# Tuning a minibinder against acyl-CoA thioesterase

The target is an acyl-CoA thioesterase, or possibly one domain of it.

Target sequence: MATPDPTPDRHGGGRVAAVERRVEWHDTDAAGHQHHSAVLRWAEDAEAELLRRHGLSHLFGRTPRVRHEVDYRARLRFGERVLARLWVVRVGRASLQYAFTVHGEAGLAAEGRVVVAHAALDAPAATPWPDDVRSTLDAVAGVGGR

Starting 72-residue minibinder: QRYRFYEWPRYYSKDPEKRLESLLNFLDFLIGELIEVIEENEDGEQDEEIAKLRESIAYVIRELIEHLRAHQ

This is the structural model for those sequences.
Amino acid sequence: MATPDPTPDRHGGGRVAAVERRVEWHDTDAAGHQHHSAVLRWAEDAEAELLRRHGLSHLFGRTPRVRHEVDYRARLRFGERVLARLWVVRVGRASLQYAFTVHGEAGLAAEGRVVVAHAALDAPAATPWPDDVRSTLDAVAGVGGR
Amino acid sequence: QRYRFYEWPRYYSKDPEKRLESLLNFLDFLIGELIEVIEENEDGEQDEEIAKLRESIAYVIRELIEHLRAHQ
């Protein structure tokens, strides 16, 4: 096992979104290794897939990023295939926390957390999730049956 | 571990009134998150998240103090 992280629920339901990408030139820094922002973009691609899969596309543009945490474990080089996975680990009243991993051809290359808030793009403050959205987010996170 | 950064879009505004509003709203959001996470904290499971929220709040308070001093 490349790294210890929580195993996503294997009961189905699409709780883990995954996207496959390649390291492109615009993903690299001057030394030829992935720029740290590339990892975040791949995580956001997986986030978009997760939201679309669960009928939450209306949240696009309504979840400003609050906090990113990334641990870089290995280098990724131009042309390398990467697999980004993302899932929900906490649903707050007005926030959502994801965990993510990025694997390269040699194994785990990055892992981290993203916290987003619920707010329209131009809204001055965060607001609670609507009840129907909250119910869907709870199901995605595996908090169902409560 | 290597990167932790905060992206609340409006607190980066160059308009002092909008920046102040954004800092205040971000602080209010973080305080609400902290209270909620403390209430969810069983047997220390959320201690790390509490520490992260404390760091975030401290950062925003420092930004707010600097803003108020610069725009009196």

The target site spans strands carrying V66, R67, E69 and R90, plus neighbouring loops, including residues 119–126. Every structure and binding outcome here comes from computation rather than experiment. Each round edits the best design so far, called the parent sequence.

## Round 1: R2S/Q46W

Problem: Is R2S/Q46W an improvement or a regression?

Solution: A predicted improvement, and the new parent sequence. In a binder loop, Q46 has no lasting contact, whereas W46 rests against target R90, plausibly because aromatic rings suit arginine's flat face. Binder position 2 stays peripheral, but the pose shifts and neither replacement is tested alone.

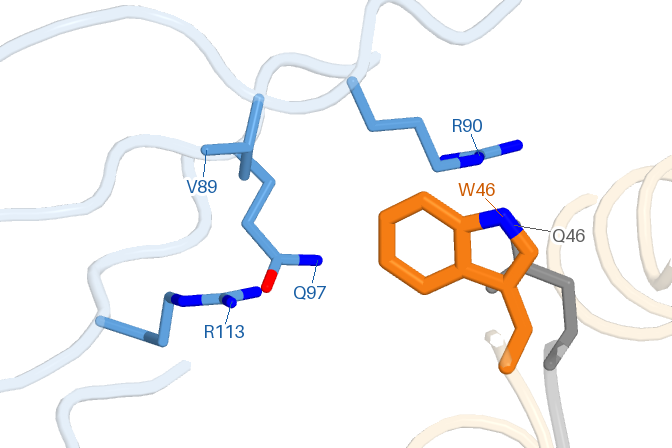
Q46W (old side chain gray, new orange) with target V89, R90, Q97 and R113 (blue). In every panel, a dashed line is a polar contact in that particular model; a bond that most other predictions lack is treated as absent in the text.

## Round 2: E7F/W46Y

Problem: Does E7F/W46Y help or hurt?

Solution: It hurts predicted binding badly. Binder loop residue 7 loses its hydrogen bond to target R65's backbone. Y46 still meets target R90, but binder E33 and E36 lose their salt bridges to it. Either replacement could be responsible.

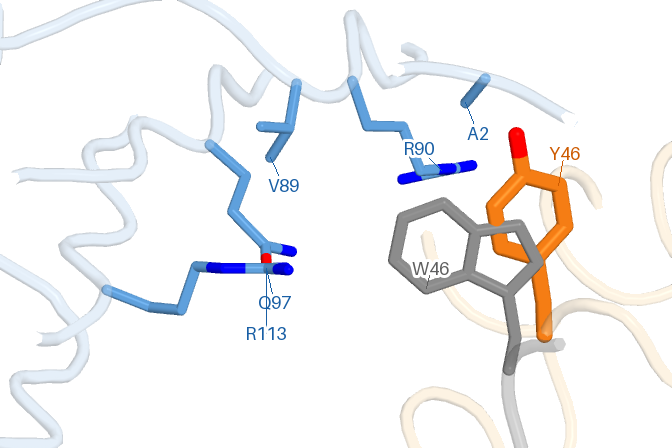
W46Y with target A2, V89, R90, Q97 and R113.

## Round 3: P9V/E33Q

Problem: Would P9V/E33Q bind better or worse than the parent sequence?

Solution: Worse, as modelled. On the binder's first helix, neutral Q33 keeps the hydrogen bond to target S95 but cannot form the salt bridge to R90. Binder loop residue 9 also loses its glancing contacts, so both may contribute.

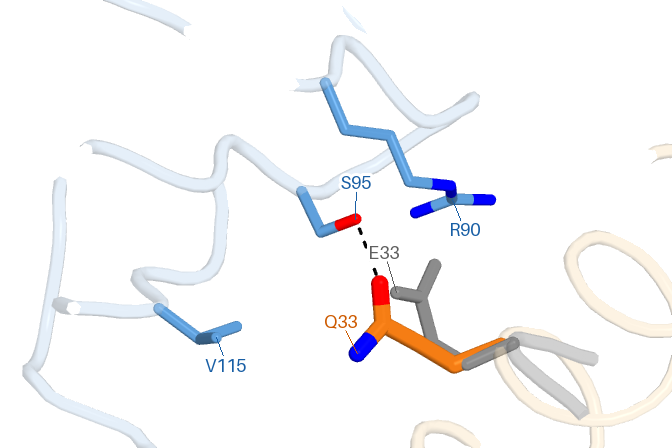
E33Q with target R90, S95 and V115.

## Round 4: W46L/K52H

Problem: Is W46L/K52H a help, a hindrance or neither?

Solution: A predicted hindrance. Leucine gives up tryptophan's contact with target R90. On the binder's second helix, H52 trades a salt bridge with target E69 for a hydrogen bond, probably a poorer match because histidine is usually uncharged.

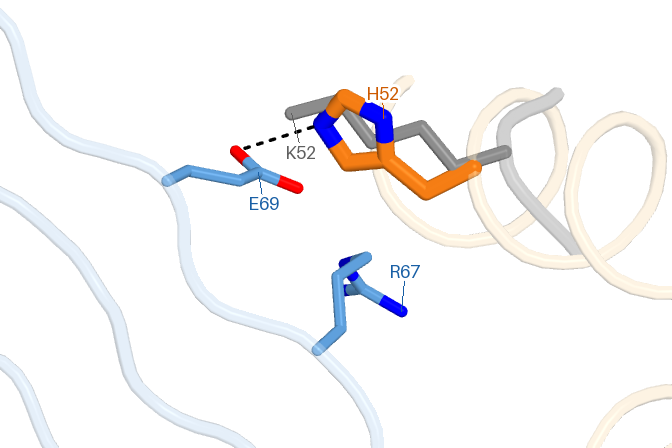
K52H with target R67 and E69.

## Round 5: E21Y/E40D

Problem: Does E21Y/E40D bring improvement or regression?

Solution: A computed regression. On the first helix, Y21 loses contact with target P124. The shorter D40 keeps its salt bridge to target R90, while binder E33 loses its own. No single cause stands out.

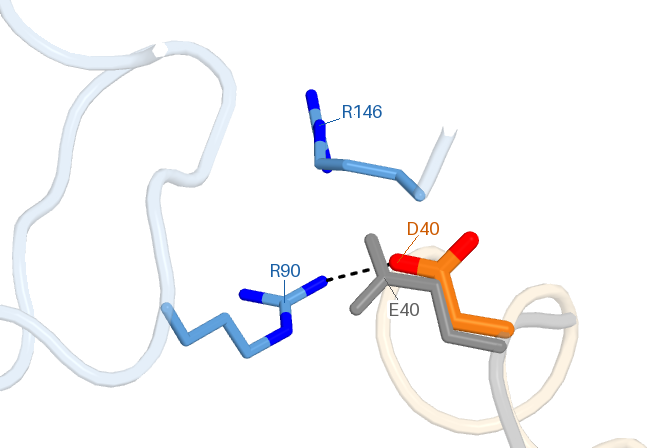
E40D with target R90 and R146.

## Round 6: Y6W/E7H

Problem: Does Y6W/E7H help or hurt?

Solution: Neither, in the prediction, so the parent sequence stays. W6 lies against target V66 and R67, where tyrosine only grazes R65. Binder residue 7 switches its hydrogen bond from target R65's backbone to V66's. Binder W8 loses target A125 and A126, perhaps cancelling any gain.

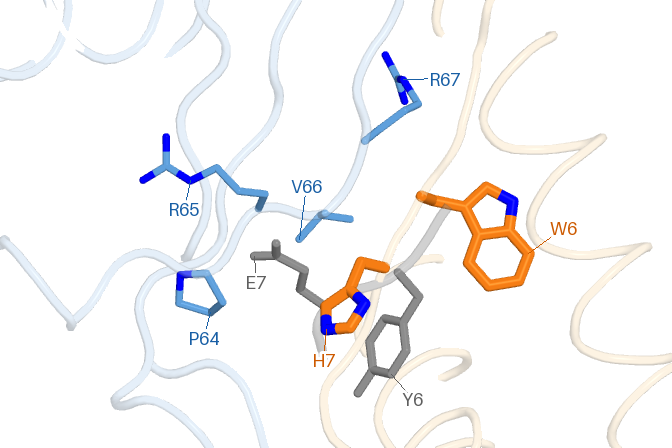
Y6W/E7H with target P64, R65, V66 and R67.

## Round 7: E21D/E36Q

Problem: Would E21D/E36Q bind better or worse?

Solution: About the same, as modelled, and it is not kept. On the first helix, Q36 loses salt bridges to target R90 and R93 but hydrogen bonds to the V91 and R93 backbones. D21 leaves target P124, and binder E33 loses its R90 bridge. New hydrogen bonds from the binder's N-terminus may compensate in the shifted pose.

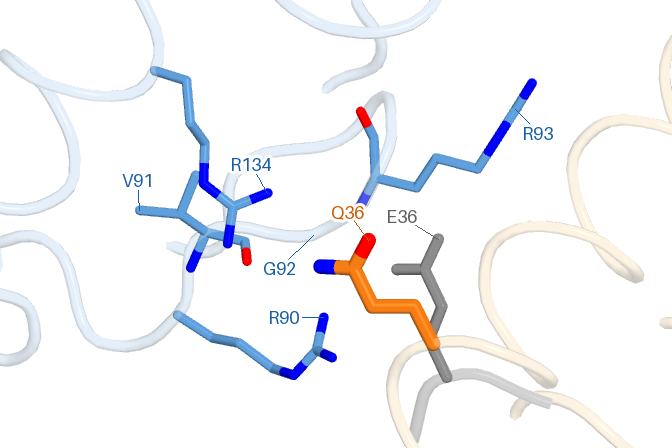
E36Q with target R90, V91, G92, R93 and R134.

## Round 8: F26Y

Problem: What is the verdict on F26Y: help, hindrance or neither?

Solution: A hindrance to predicted binding. Either ring on the first helix meets target V66, but binder F29 now loses target A94. The added hydroxyl may fit this hydrophobic patch poorly.

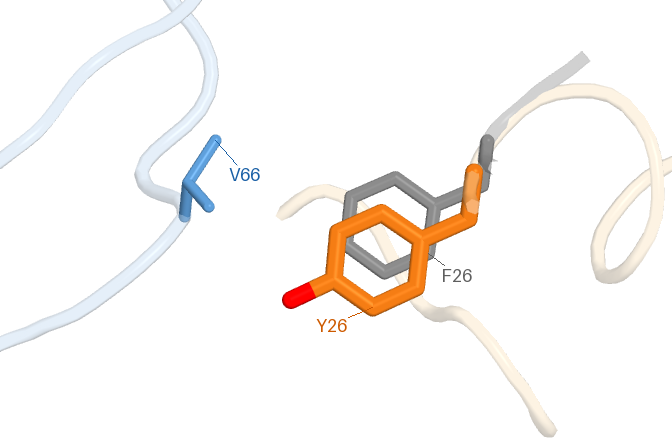
F26Y with target V66.

## Round 9: P9L/K52W

Problem: Is P9L/K52W an improvement or a regression?

Solution: A predicted regression. W52 touches target V66 and R67 but forfeits the E69 salt bridge, as histidine does, suggesting that lysine's charge matters. L9 also loses proline's light contacts, which blurs the attribution.

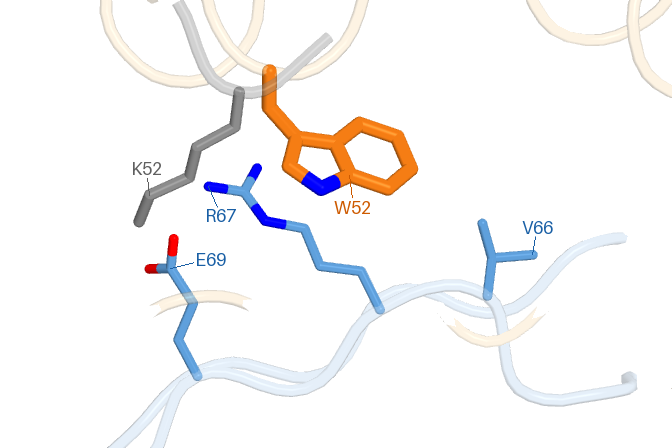
K52W with target V66, R67 and E69.

## Round 10: Y3I/E49K

Problem: Does Y3I/E49K help or hurt?

Solution: It is predicted to hurt greatly. On the second helix, E49 forms a salt bridge with target R67. K49 instead hydrogen bonds to target Q97 and puts a positive charge beside R90, making repulsion a likely factor. Binder loop residue 3 loses only faint contacts.

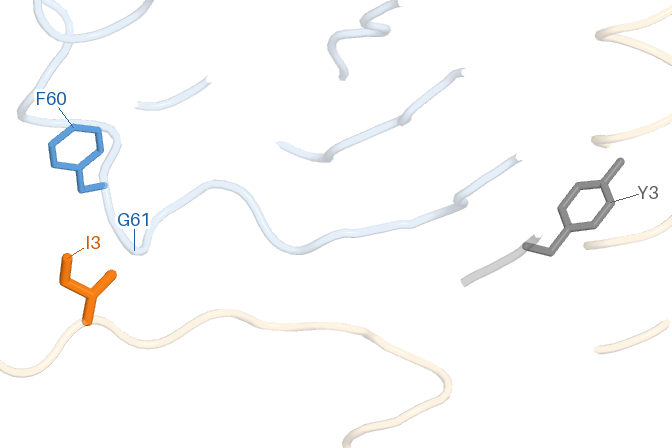
Y3I, with the old binder overlaid on the new pose, and target F60 and G61.

## Round 11: E7D/F26E

Problem: Would E7D/F26E bind better or worse?

Solution: Worse, as computed. The shorter D7 loses the hydrogen bond to target R65's backbone, E26 leaves target V66, and the pose moves. An acid is presumably a poor partner for valine.

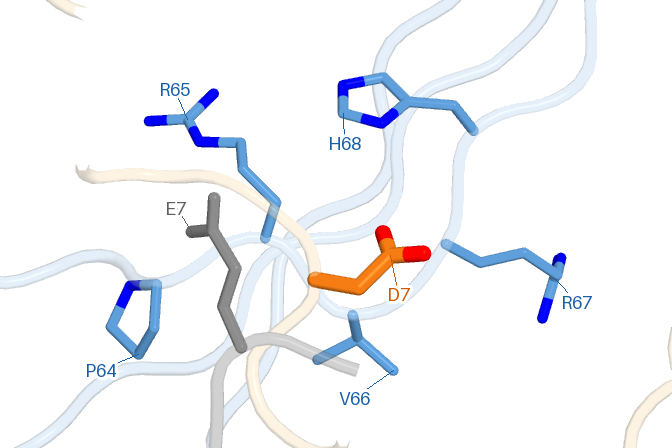
E7D with target P64, R65, V66, R67 and H68.

## Round 12: E36W

Problem: Is E36W a help, a hindrance or neither?

Solution: Neither, really: predicted binding holds and the parent sequence stays. Tryptophan trades salt bridges with target R90 and R93 for packing against G92, R93 and R134 in a shifted pose. As with glutamine, charge here seems dispensable.

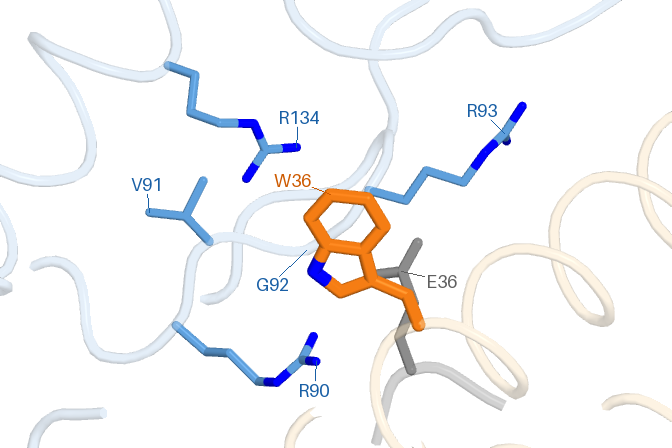
E36W with target R90, V91, G92, R93 and R134.

## Round 13: S2R/W8V

Problem: Does S2R/W8V bring improvement or regression?

Solution: A modelled regression. Binder loop residue W8 spans target V66, A117, A125 and A126, whereas valine reaches only P64 as the binder shifts. The restored R2 finds no stable partner. Lost hydrophobic coverage is a plausible cause.

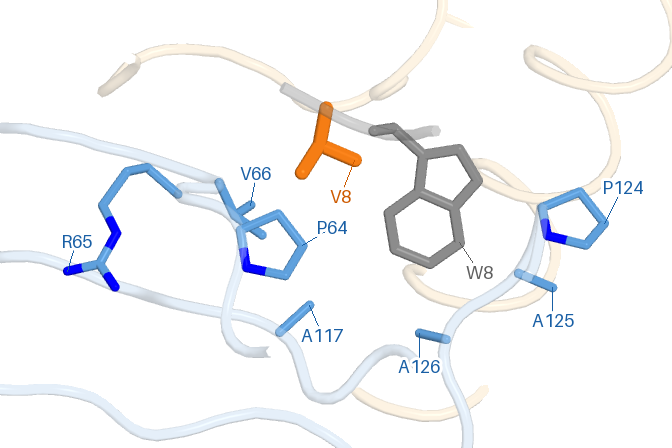
W8V with target P64, R65, V66, A117, P124, A125 and A126.

## Round 14: Q1M/R10F

Problem: Does Q1M/R10F help or hurt?

Solution: It helps predicted binding and becomes the parent sequence. Neither Q1 nor M1 holds a target contact, and loop residue 10 swaps a hydrogen bond to target D122's backbone for a brush with L121 and D122. These contacts do not explain the gain.

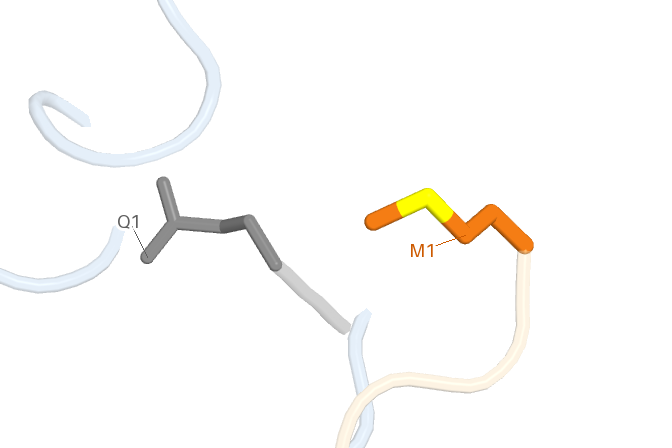
Q1M, with the old binder overlaid on the new pose and no target residue near enough to draw.

## Round 15: N25G

Problem: Would N25G bind better or worse?

Solution: Better, as modelled, and it is carried forward. On the first helix, glycine gives up asparagine's hydrogen bond to target P124's backbone and most of its packing. Binder W8 and P9 now settle against P124, suggesting that removing the side chain makes room.

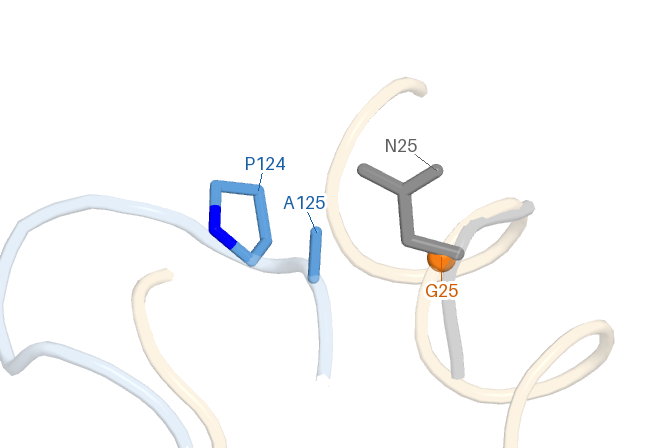
N25G with target P124 and A125.

## Round 16: W8K/S22F

Problem: What is the verdict on W8K/S22F: help, hindrance or neither?

Solution: A large predicted hindrance. K8 abandons target A117 and P124–A126, merely grazing R65, and binder Y6 and E7 lose contacts as the pose shifts. On the first helix, F22 covers target D122–P124, where serine only skims P124. Losing tryptophan again looks costly, though F22 might also displace the binder loop.

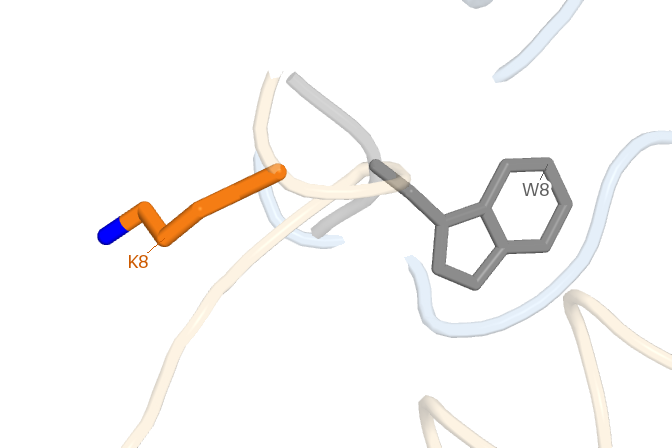
W8K, with the old binder overlaid on the new pose and no target residue within drawing range.

## Round 17: P9V

Problem: Is P9V an improvement or a regression?

Solution: A predicted regression. Valine keeps proline's contacts with target A123 and P124 but loses L121, and binder F10 loses target D122. Proline's rigidity may shape this loop, consistent with both earlier rounds that replace it.

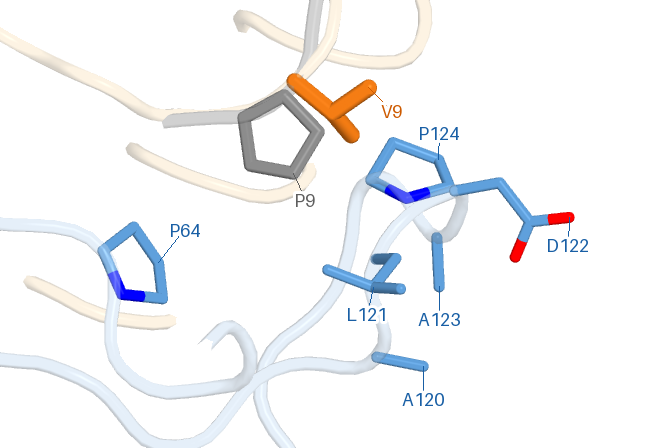
P9V with target P64 and A120–P124.

## What this target wants

The best design carries Q1M/R2S/R10F/N25G/Q46W. It is predicted to bind far better than the start, with a confidently modelled interface.

Final sequence: MSYRFYEWPFYYSKDPEKRLESLLGFLDFLIGELIEVIEENEDGEWDEEIAKLRESIAYVIRELIEHLRAHQ

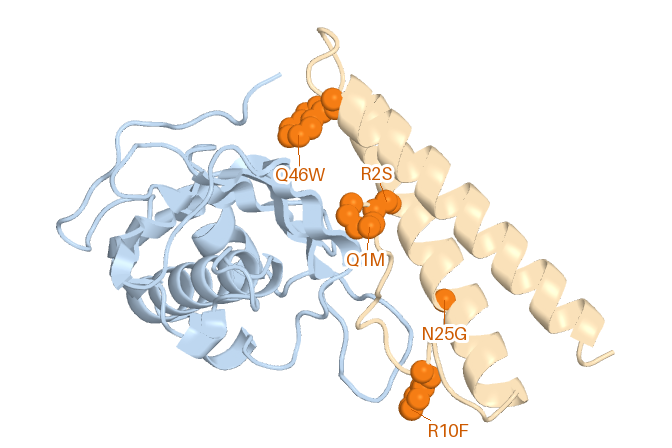
The final complex, with the target pale blue, the binder pale orange and the replaced side chains as orange spheres.

The predictions favor a hydrophobic centre: binder W8 against target A117 and P124–A126, and binder F26 and F29 against target V66. Near target P124, they prefer proline at binder position 9 and glycine at 25. Binder E7's hydrogen bonding to the target backbone also appears useful.

Around that centre, they favor complementary charges: binder E33 and E40 facing target R90, binder E49 facing R67, and binder K52 facing E69. Tryptophan at binder position 46 adds packing against R90. Most of this evidence comes from paired replacements, so individual contributions remain uncertain. Binder position 36 is more forgiving, accepting glutamine or tryptophan.

The predictions argue against small or charged residues at binder position 8, added polarity at 26, replacing P9 or K52, and placing a positive charge beside target R90.